Side-chain swaps in a nanobody against Thermomonospora YjbR

The target is the YjbR protein from Thermomonospora: MSYEGRHAAGKSDQSVPTGDRRTFLAVLDEVVRSRPGLACGIVTRQGVPVLHVINAEMPRYGTEVGADFADGDWWYTWAVSGDRIGPVGDAEGARNALVRALKANGWTR

The starting nanobody, numbered sequentially along its chain, is: QVQLVESGGGLVQPGGSLRLSCAASGRQSKLSAMNWVRQPPGKGLEWVSGIEAKPYEETYADSVEGRFTIIRDNDKKMVYLQMTSLKTEDTAVYYCARTFLLRQKFDYEGQGTQVTVSS

Structure prediction before any mutation:
Amino acid sequence: MSYEGRHAAGKSDQSVPTGDRRTFLAVLDEVVRSRPGLACGIVTRQGVPVLHVINAEMPRYGTEVGADFADGDWWYTWAVSGDRIGPVGDAEGARNALVRALKANGWTR
Amino acid sequence: QVQLVESGGGLVQPGGSLRLSCAASGRQSKLSAMNWVRQPPGKGLEWVSGIEAKPYEETYADSVEGRFTIIRDNDKKMVYLQMTSLKTEDTAVYYCARTFLLRQKFDYEGQGTQVTVSS
């Protein structure tokens, strides 16, 4: 499943300010980087920012997280599938999901 | 077991350039994606750049896009990070890491190389 499928899923996000999306991703970036176990950075994919996240010990485990508006609210999403991780107001919850998905549980202390 | 050794760091002024090197040693096996990560003083790890095996693709964090270039030399078993237009926020210890070979909990091999950008 391509990252662009979520972005192109029957509607354009070009009217949504990228500043809001980037701001929410910057919050998650800070939360992830405040603790050991993961490394991350914001990368722009075809004009859309996502957070690139890797397991710092096992970098083969990596994923990307988007921030998308749906159902009247903003969500962190798995960039490949478009599935919701959680609301952008809960960046700590999103970090915990990243830790589990990337097998970084030994580093989360 | 493959060992990765980072080198090429140093003290530079803002606007300067450096090239970091990552040498792989040990038994030759399939190489896949390679990454550069950095740790600024007192902060967590930031992923900086990666290069995929196939299809060949370079990726950069937005914070370094247009200033840094990742370069792979399979004949010499080297990966480089060419850094230009350096800023004080680029000050960090830089590590390289192989995606495929880092399966163990503490499996990145190098001590890193210090880059200090100071006016």
């Amino acid at each position: 499943m391509s990252y662009e499928g979520r972005h192109a899923a029957g509607k354009s996000d070009q009217s949504v300010p990228t500043g809001d999306r980037r701001t929410f991703l910057a919050v998650l970036d800070e939360v992830v980087r405040s603790r050991p176990g993961l490394a991350c950075g914001i990368v722009t994919r075809q004009g859309v920012p996502v957070l690139h996240v890797i397991n710092a010990e096992m970098p083969r485990y990596g994923t990307e997280v988007g921030a998308d508006f749906a159902d009247g609210d903003w969500w962190y999403t798995w960039a490949v599938s478009g599935d919701r991780i959680g609301p952008v107001g809960d960046a700590e919850g999103a970090r915990n999901a990243l830790v589990r998905a990337l097998k970084a549980n030994g580093w989360t202390r | 077991q493959v060992q990765l050794v980072e080198s090429g760091g140093g003290l530079v002024q803002p606007g300067g350039s450096l090239r970091l090197s990552c040498a792989a040693s040990g038994r030759q096996s399939k190489l896949s994606a390679m990454n550069w990560v950095r740790q600024p003083p007192g902060k967590g790890l930031e992923w900086v750049s990666g290069i995929e095996a196939k299809p060949y693709e370079e990726t950069y964090a937005d914070s370094v896009e247009g200033r840094f270039t990742i370069i792979r030399d399979n004949d010499k078993k080297m990966v480089y990070l060419q850094m230009t237009s350096l800023k004080t926020e680029d000050t960090a210890v830089y590590y390289c890491a192989r995606t495929f070979l880092l399966r163990q909990k503490f499996d990145y091999e190098g001590q890193g190389t210090q880059v200090t950008v100071s006016s």

Nothing here has been measured in the lab, and all structures and effects on binding are computed predictions.

The first candidate, T59V, just past the nanobody's CDR2, is predicted to weaken binding. The threonine grazes V43 and R45 on a target strand. Valine is about the same size but has a methyl in place of the hydroxyl, and with it the nanobody cannot be placed reliably on the target. Such light contacts do not explain the loss, and the starting design stays.

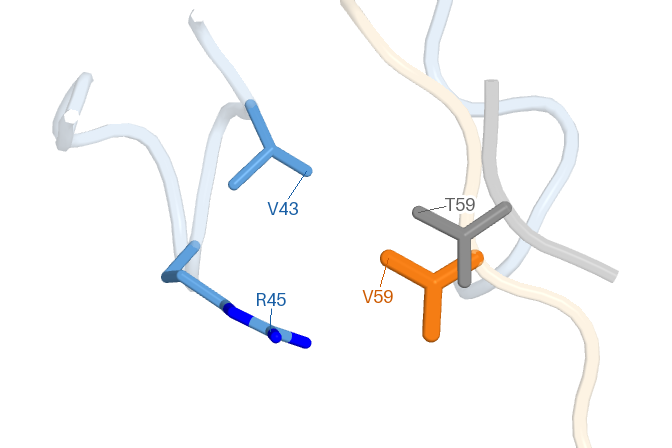
T59V beside target V43 and R45, with the old side chain in gray, the new one in orange and target residues in blue. These views use one predicted model apiece and draw its polar contacts as dashes; the description keeps to bonds found in a majority of the models.

L102Y, in the middle of CDR3, is expected to reduce affinity relative to the start. The leucine brushes E57 and M58 in a target loop, while the tyrosine version has no dependable pose. A larger, stiffer ring may be hard to accommodate at this edge of the interface.

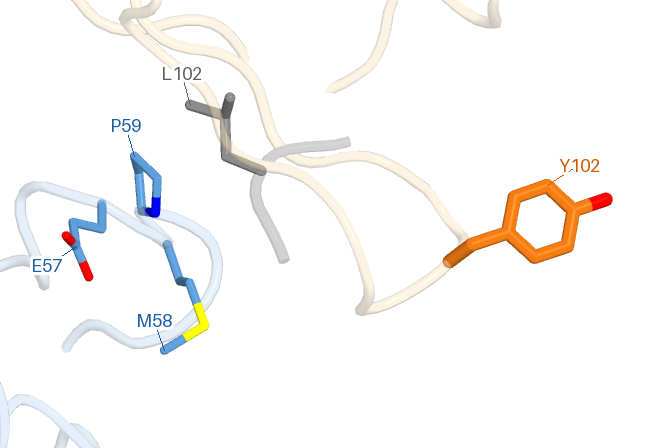
L102Y laid onto the earlier pose, with target E57, M58 and P59.

Later in CDR3, F106I is inferior to the start by the score. The nanobody's phenylalanine makes only glancing contact with target E57. Isoleucine keeps the position hydrophobic but branches next to the backbone, which might restrict the loop, although the modelled complex is too uncertain to show this.

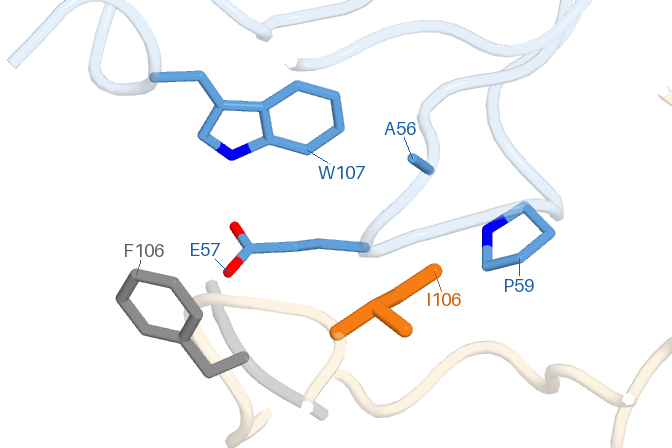
F106I on the nanobody, with target A56, E57, P59 and W107.

The CDR3 swap K105Y is predicted to impair binding. The lysine has no consistent partner on the target, yet replacing its flexible, charged chain with an aromatic ring leaves the docking uncertain. No lost contact accounts for this.

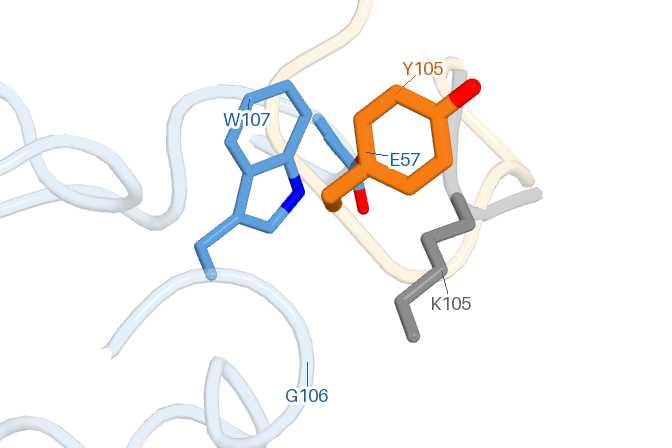
K105Y overlaid on the earlier pose, with the target's E57, G106 and W107.

Back beside CDR2, the T59E candidate is expected to be a weaker binder than the start. Since the threonine lies at the fringe of target V43 and R45, a glutamate could in principle pair with the arginine. No trustworthy pose emerges to support that pairing, so a nearby opposite charge is not enough to recommend a swap.

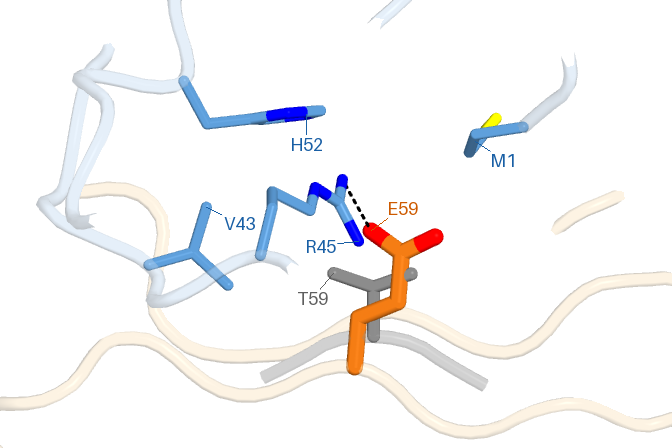
T59E with target M1, V43, R45 and H52.

L102W+Y108H changes the middle and the end of CDR3 and is predicted to weaken binding. Beforehand, L102 skims target E57 and M58 and Y108 has no lasting contact; afterwards, neither position can be located with confidence. The result fits the idea that large rings are unwelcome at 102, but the two swaps cannot be separated.

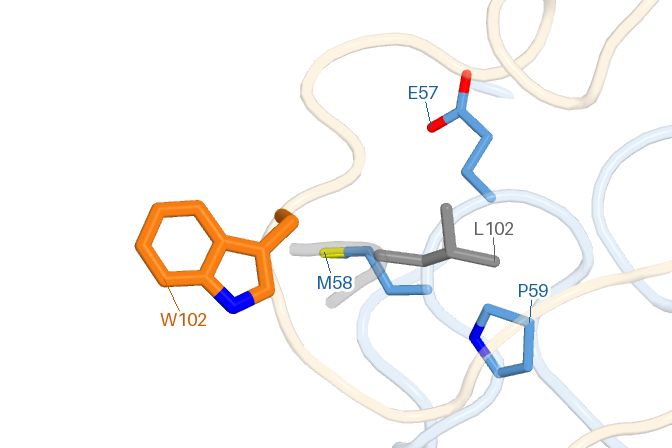
L102W from this pair, laid onto the earlier pose with target E57, M58 and P59.

Affinity is expected to fall with R103L, also in CDR3. The arginine just reaches target M58, and leucine might seem a natural partner for a methionine. The candidate has no well-defined binding position, however, which suggests that arginine's charge or polarity matters more than that faint contact implies.

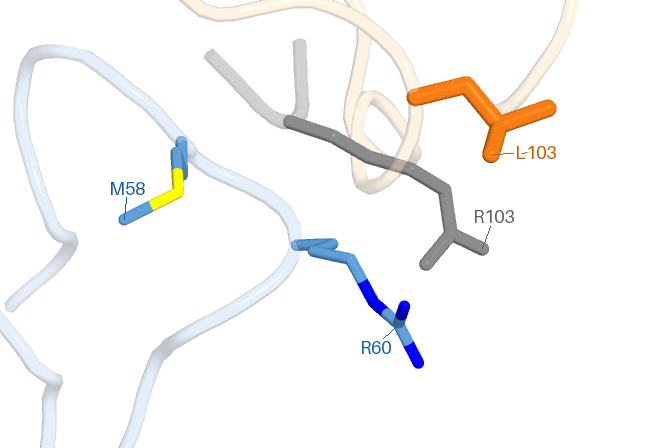
R103L superimposed on the earlier pose, with target M58 and R60.

Y108W, at the end of CDR3, leaves predicted binding about the same. Neither tyrosine nor tryptophan engages the target consistently, so the extra ring surface apparently has nothing to bury itself against. The start remains the best design so far.

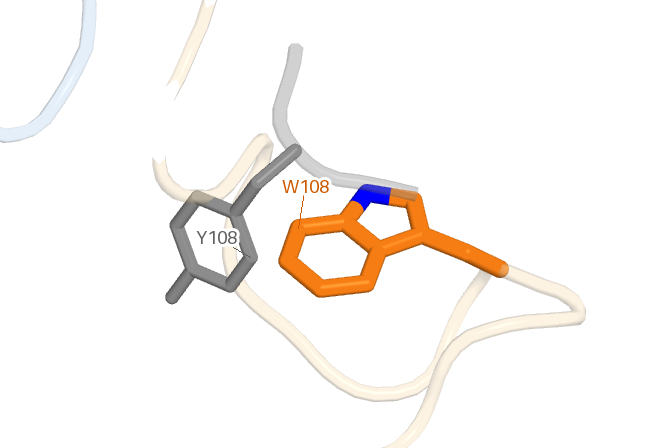
Y108W with the old binder laid onto the new pose and no target residue near enough to draw.

R103F is predicted to impair binding severely. Arginine's light touch on target M58 gives way to a complex with no reliable arrangement. Both hydrophobic replacements at this CDR3 position have now fared badly, perhaps because it needs a side chain that is comfortable in water.

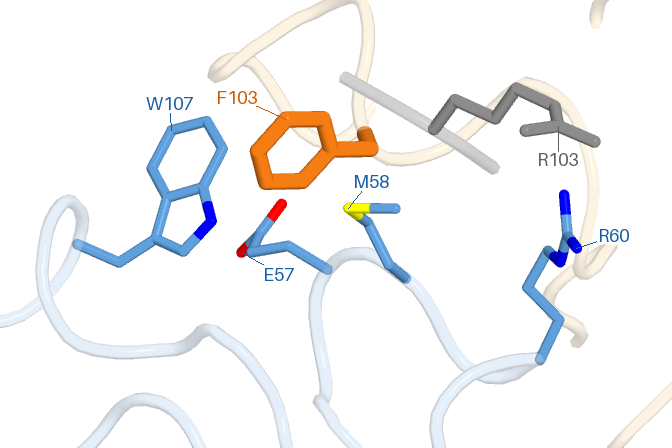
R103F with target E57, M58, R60 and W107.

Near the beginning of CDR3, T99W is level with the start by the score. The threonine rests against target P59 and R60 and shares a backbone hydrogen bond with R60. Tryptophan keeps only the packing against R60. Its broad ring may make up for the lost contacts, but there is no net gain and the swap is not kept.

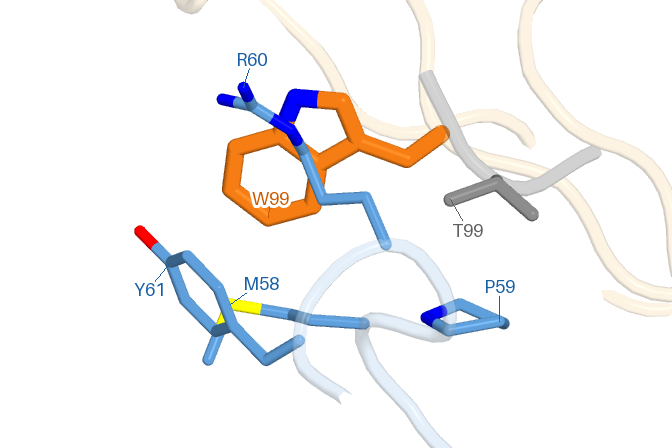
T99W with target M58, P59, R60 and Y61.

R103M+K105I is expected to give a weaker binder. In the start, R103 grazes target M58 and K105 has no regular partner, whereas the double swap cannot be docked convincingly. Trading two positive charges for hydrophobic groups may disturb CDR3, though the share of each swap is unknown.

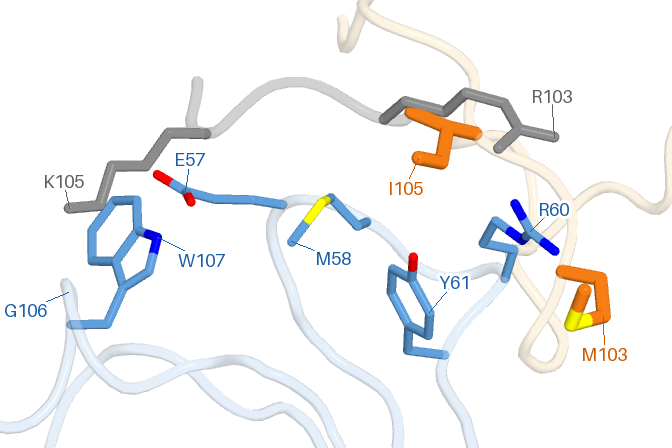
R103M+K105I laid onto the earlier pose, with the target's E57, M58, R60, Y61, G106 and W107.

Q104R+F106G, in the same loop, is predicted to strengthen binding greatly. Position 104 has no persistent target contact as glutamine or arginine, and glycine at 106 gives up the phenylalanine's faint touch on target E57. The new contact appears in the framework, where the backbone of nanobody L45 gains a hydrogen bond to target R33.

The effect therefore looks indirect. Removing a bulky ring and adding glycine's flexibility may let CDR3 settle so that the framework sits better, and the added charge may also help. Neither swap is tested alone, so the credit belongs to the pair, and both carry forward in the best design so far.

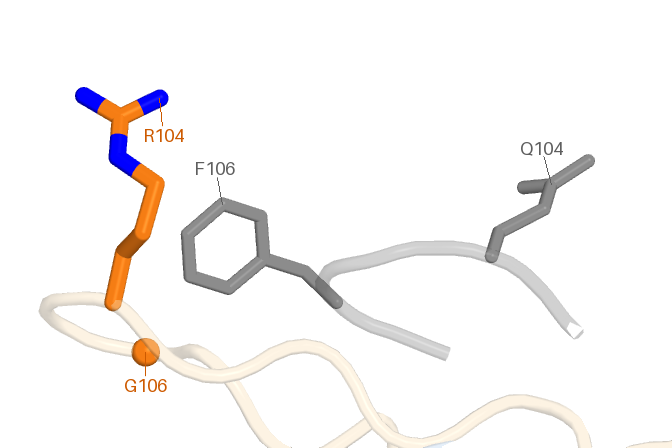
Q104R+F106G with the old binder laid onto the new pose and no target residue within drawing range.

On this new background, T59V is predicted to improve binding. The threonine now brushes only target R45, while valine lightly reaches V43 as well, a reasonable hydrophobic match. Farther away, nanobody F100 settles against target M58, and L102 gains packing and a backbone hydrogen bond with target A56, while nanobody N35 loses its contact with target I54.

The same swap was unfavorable in the start, so its value evidently depends on the CDR3 that accompanies it. T59V joins Q104R+F106G in the best design so far.

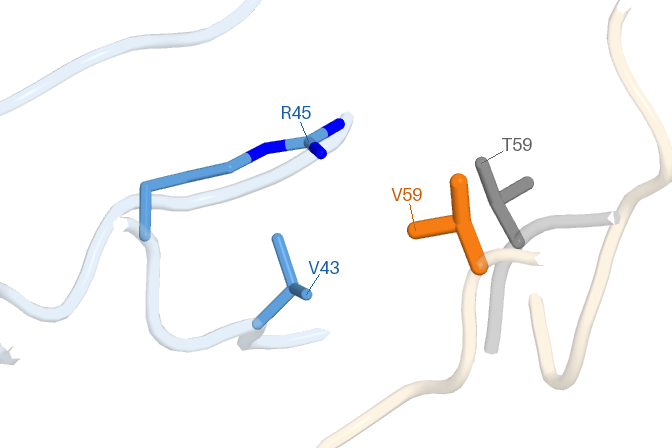
T59V next to target V43 and R45.

R98L, at the base of CDR3, is expected to enhance affinity further. Both arginine and leucine only skim target P59, but the nanobody shifts its pose. Its N35 returns to target I54, and its V37 and W47 pick up packing against target A39, while the recent F100 and L102 contacts disappear. A shorter, uncharged residue at 98 may let the framework lie more snugly on the target's strands, outweighing the lost loop contacts. R98L is carried forward too.

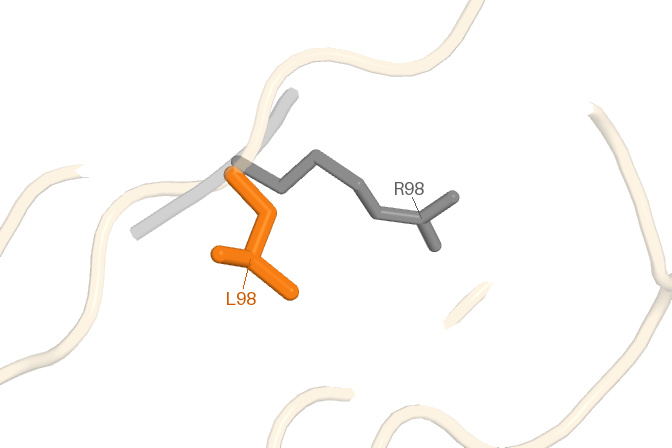
R98L, with no target residue close enough to be drawn.

R103V is inferior by the score to this updated best design so far. The arginine lightly touches target R60, the valine instead grazes E57, and nanobody N35 comes away from target I54. That last contact was also lost with the favorable T59V, so it is unlikely to be the whole explanation. The steadier pattern is that every candidate with a hydrophobic residue at 103 has lost ground.

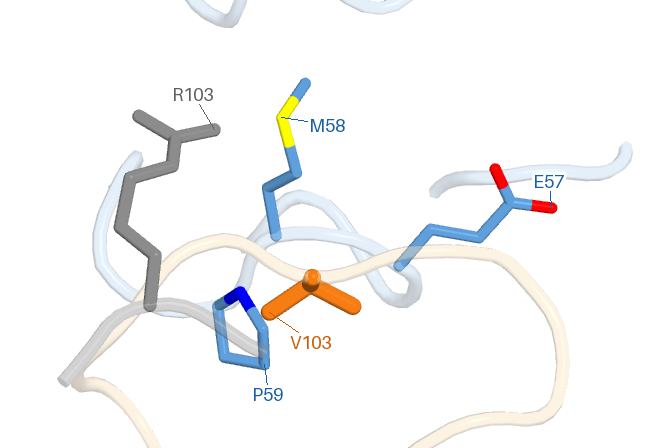
R103V with target E57, M58 and P59, the old binder laid onto the new pose.

L98V+K105G makes no appreciable difference to predicted binding. Valine keeps leucine's marginal contact with target P59. Nanobody K105, which by now lies against target M58, loses that packing as a glycine and only brushes R60. Either the packing is worth little or the two swaps offset each other, and L98 and K105 stay.

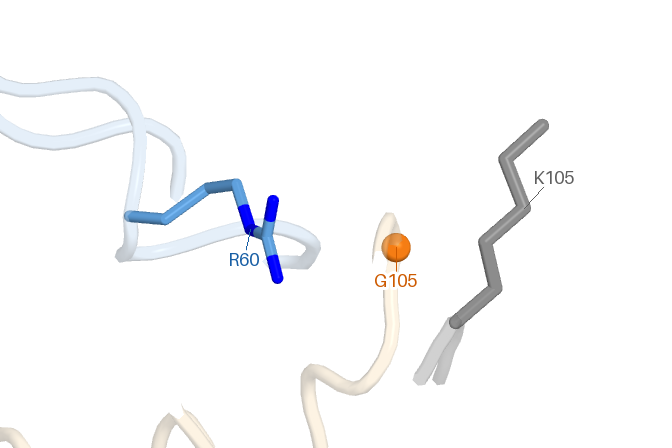
K105G from this pair beside target R60, the old binder laid onto the new pose.

In CDR1, A33Y is expected to reduce affinity sharply. The alanine makes no sustained target contact, and with tyrosine there is no credible pose to inspect. A large ring here may crowd the neighboring CDR3 or the target loop, but the contacts cannot confirm it.

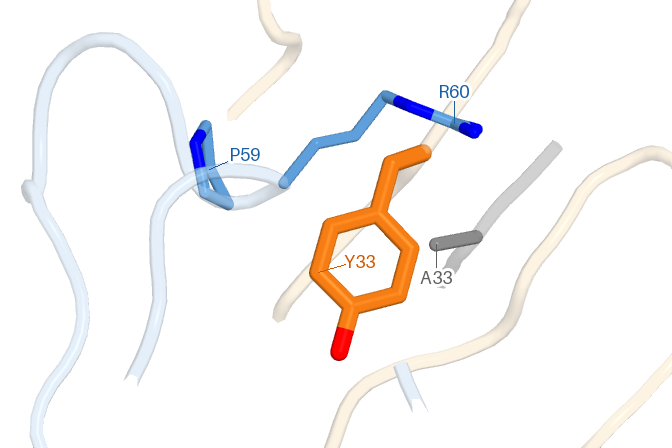
A33Y with target P59 and R60.

The R104H candidate is expected to bind about as well as the best design so far. Neither side chain at this CDR3 position holds on to the target. This suggests that arginine is not specifically required at 104 in the current design, although it is retained.

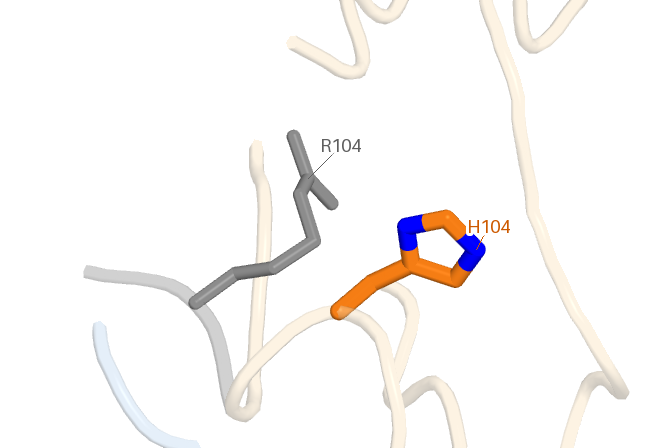
R104H with the old binder overlaid on the new pose and no target residue near enough to show.

With Y108S, predicted affinity is essentially unchanged. Neither the large ring nor the small serine has a stable target contact, and the loss of a backbone hydrogen bond between nanobody L45 and target C40 carries no evident cost. The end of CDR3 seems tolerant of side-chain size, and the tyrosine stays.

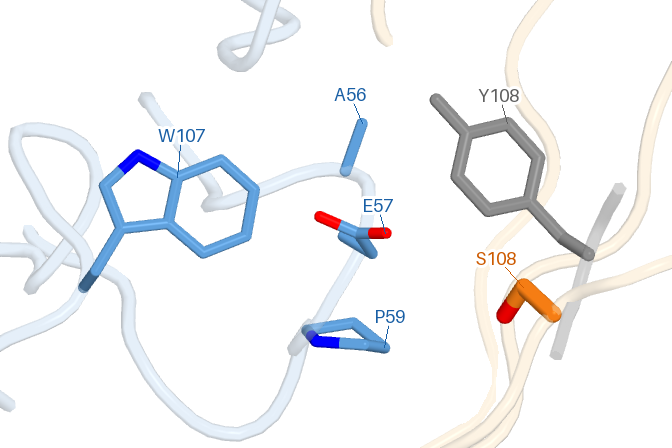
Y108S with target A56, E57, P59 and W107.

The best design overall carries T59V+R98L+Q104R+F106G. It has a confidently modelled interface and is predicted to bind far more strongly than the start. Its sequence is: QVQLVESGGGLVQPGGSLRLSCAASGRQSKLSAMNWVRQPPGKGLEWVSGIEAKPYEEVYADSVEGRFTIIRDNDKKMVYLQMTSLKTEDTAVYYCALTFLLRRKGDYEGQGTQVTVSS

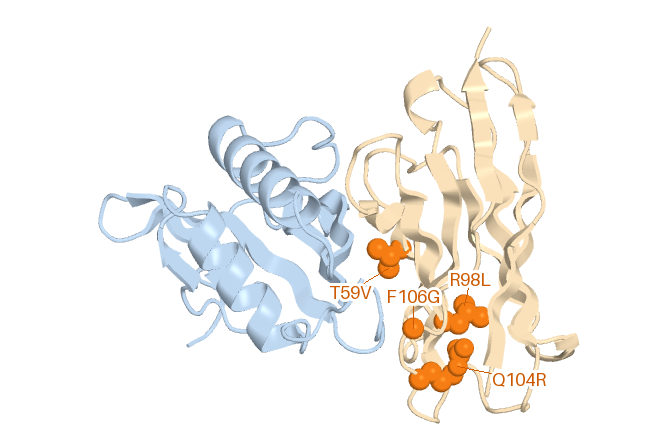
The whole final complex, with the target in pale blue, the nanobody in pale orange and the side chains that differ from the start as orange spheres.

Against YjbR, the predictions favor a nanobody whose framework lies along the target's strands. The aromatic W47 covers target A39, C40, H52 and I54, flanked by the aliphatic V37 and L45 on target A39 and by N35 on target I54. Both L45 and W47 form backbone hydrogen bonds with target C40.

Around that patch, acidic nanobody side chains form salt bridges with target arginines: E46 with R33, E52 with R45 and D62 with R22. D62 also nestles against target I42, V43 and T44, hydrogen bonding to I42 and T44. None of these nanobody positions was swapped, so their preferences are inferred from the modelled structure. The same goes for two possible repulsions, nanobody E52 near target E64 and nanobody E109 near target E57.

CDR3 meets the adjoining target loop, with A97 on target P59, T99 on R60 and K105 on M58. The favored swaps make little direct contact and seem to work through how the nanobody sits. The predictions prefer a modest aliphatic residue at 98, glycine at 106 alongside arginine or histidine at 104, and valine at 59 once Q104R+F106G is in place. They are largely indifferent to single swaps at 108. They favor keeping alanine at 33 and arginine at 103, and avoiding hydrophobic replacements at 103, tyrosine at 33 and, at least in the starting background, glutamate at 59, isoleucine at 106 and large rings at 102 or 105.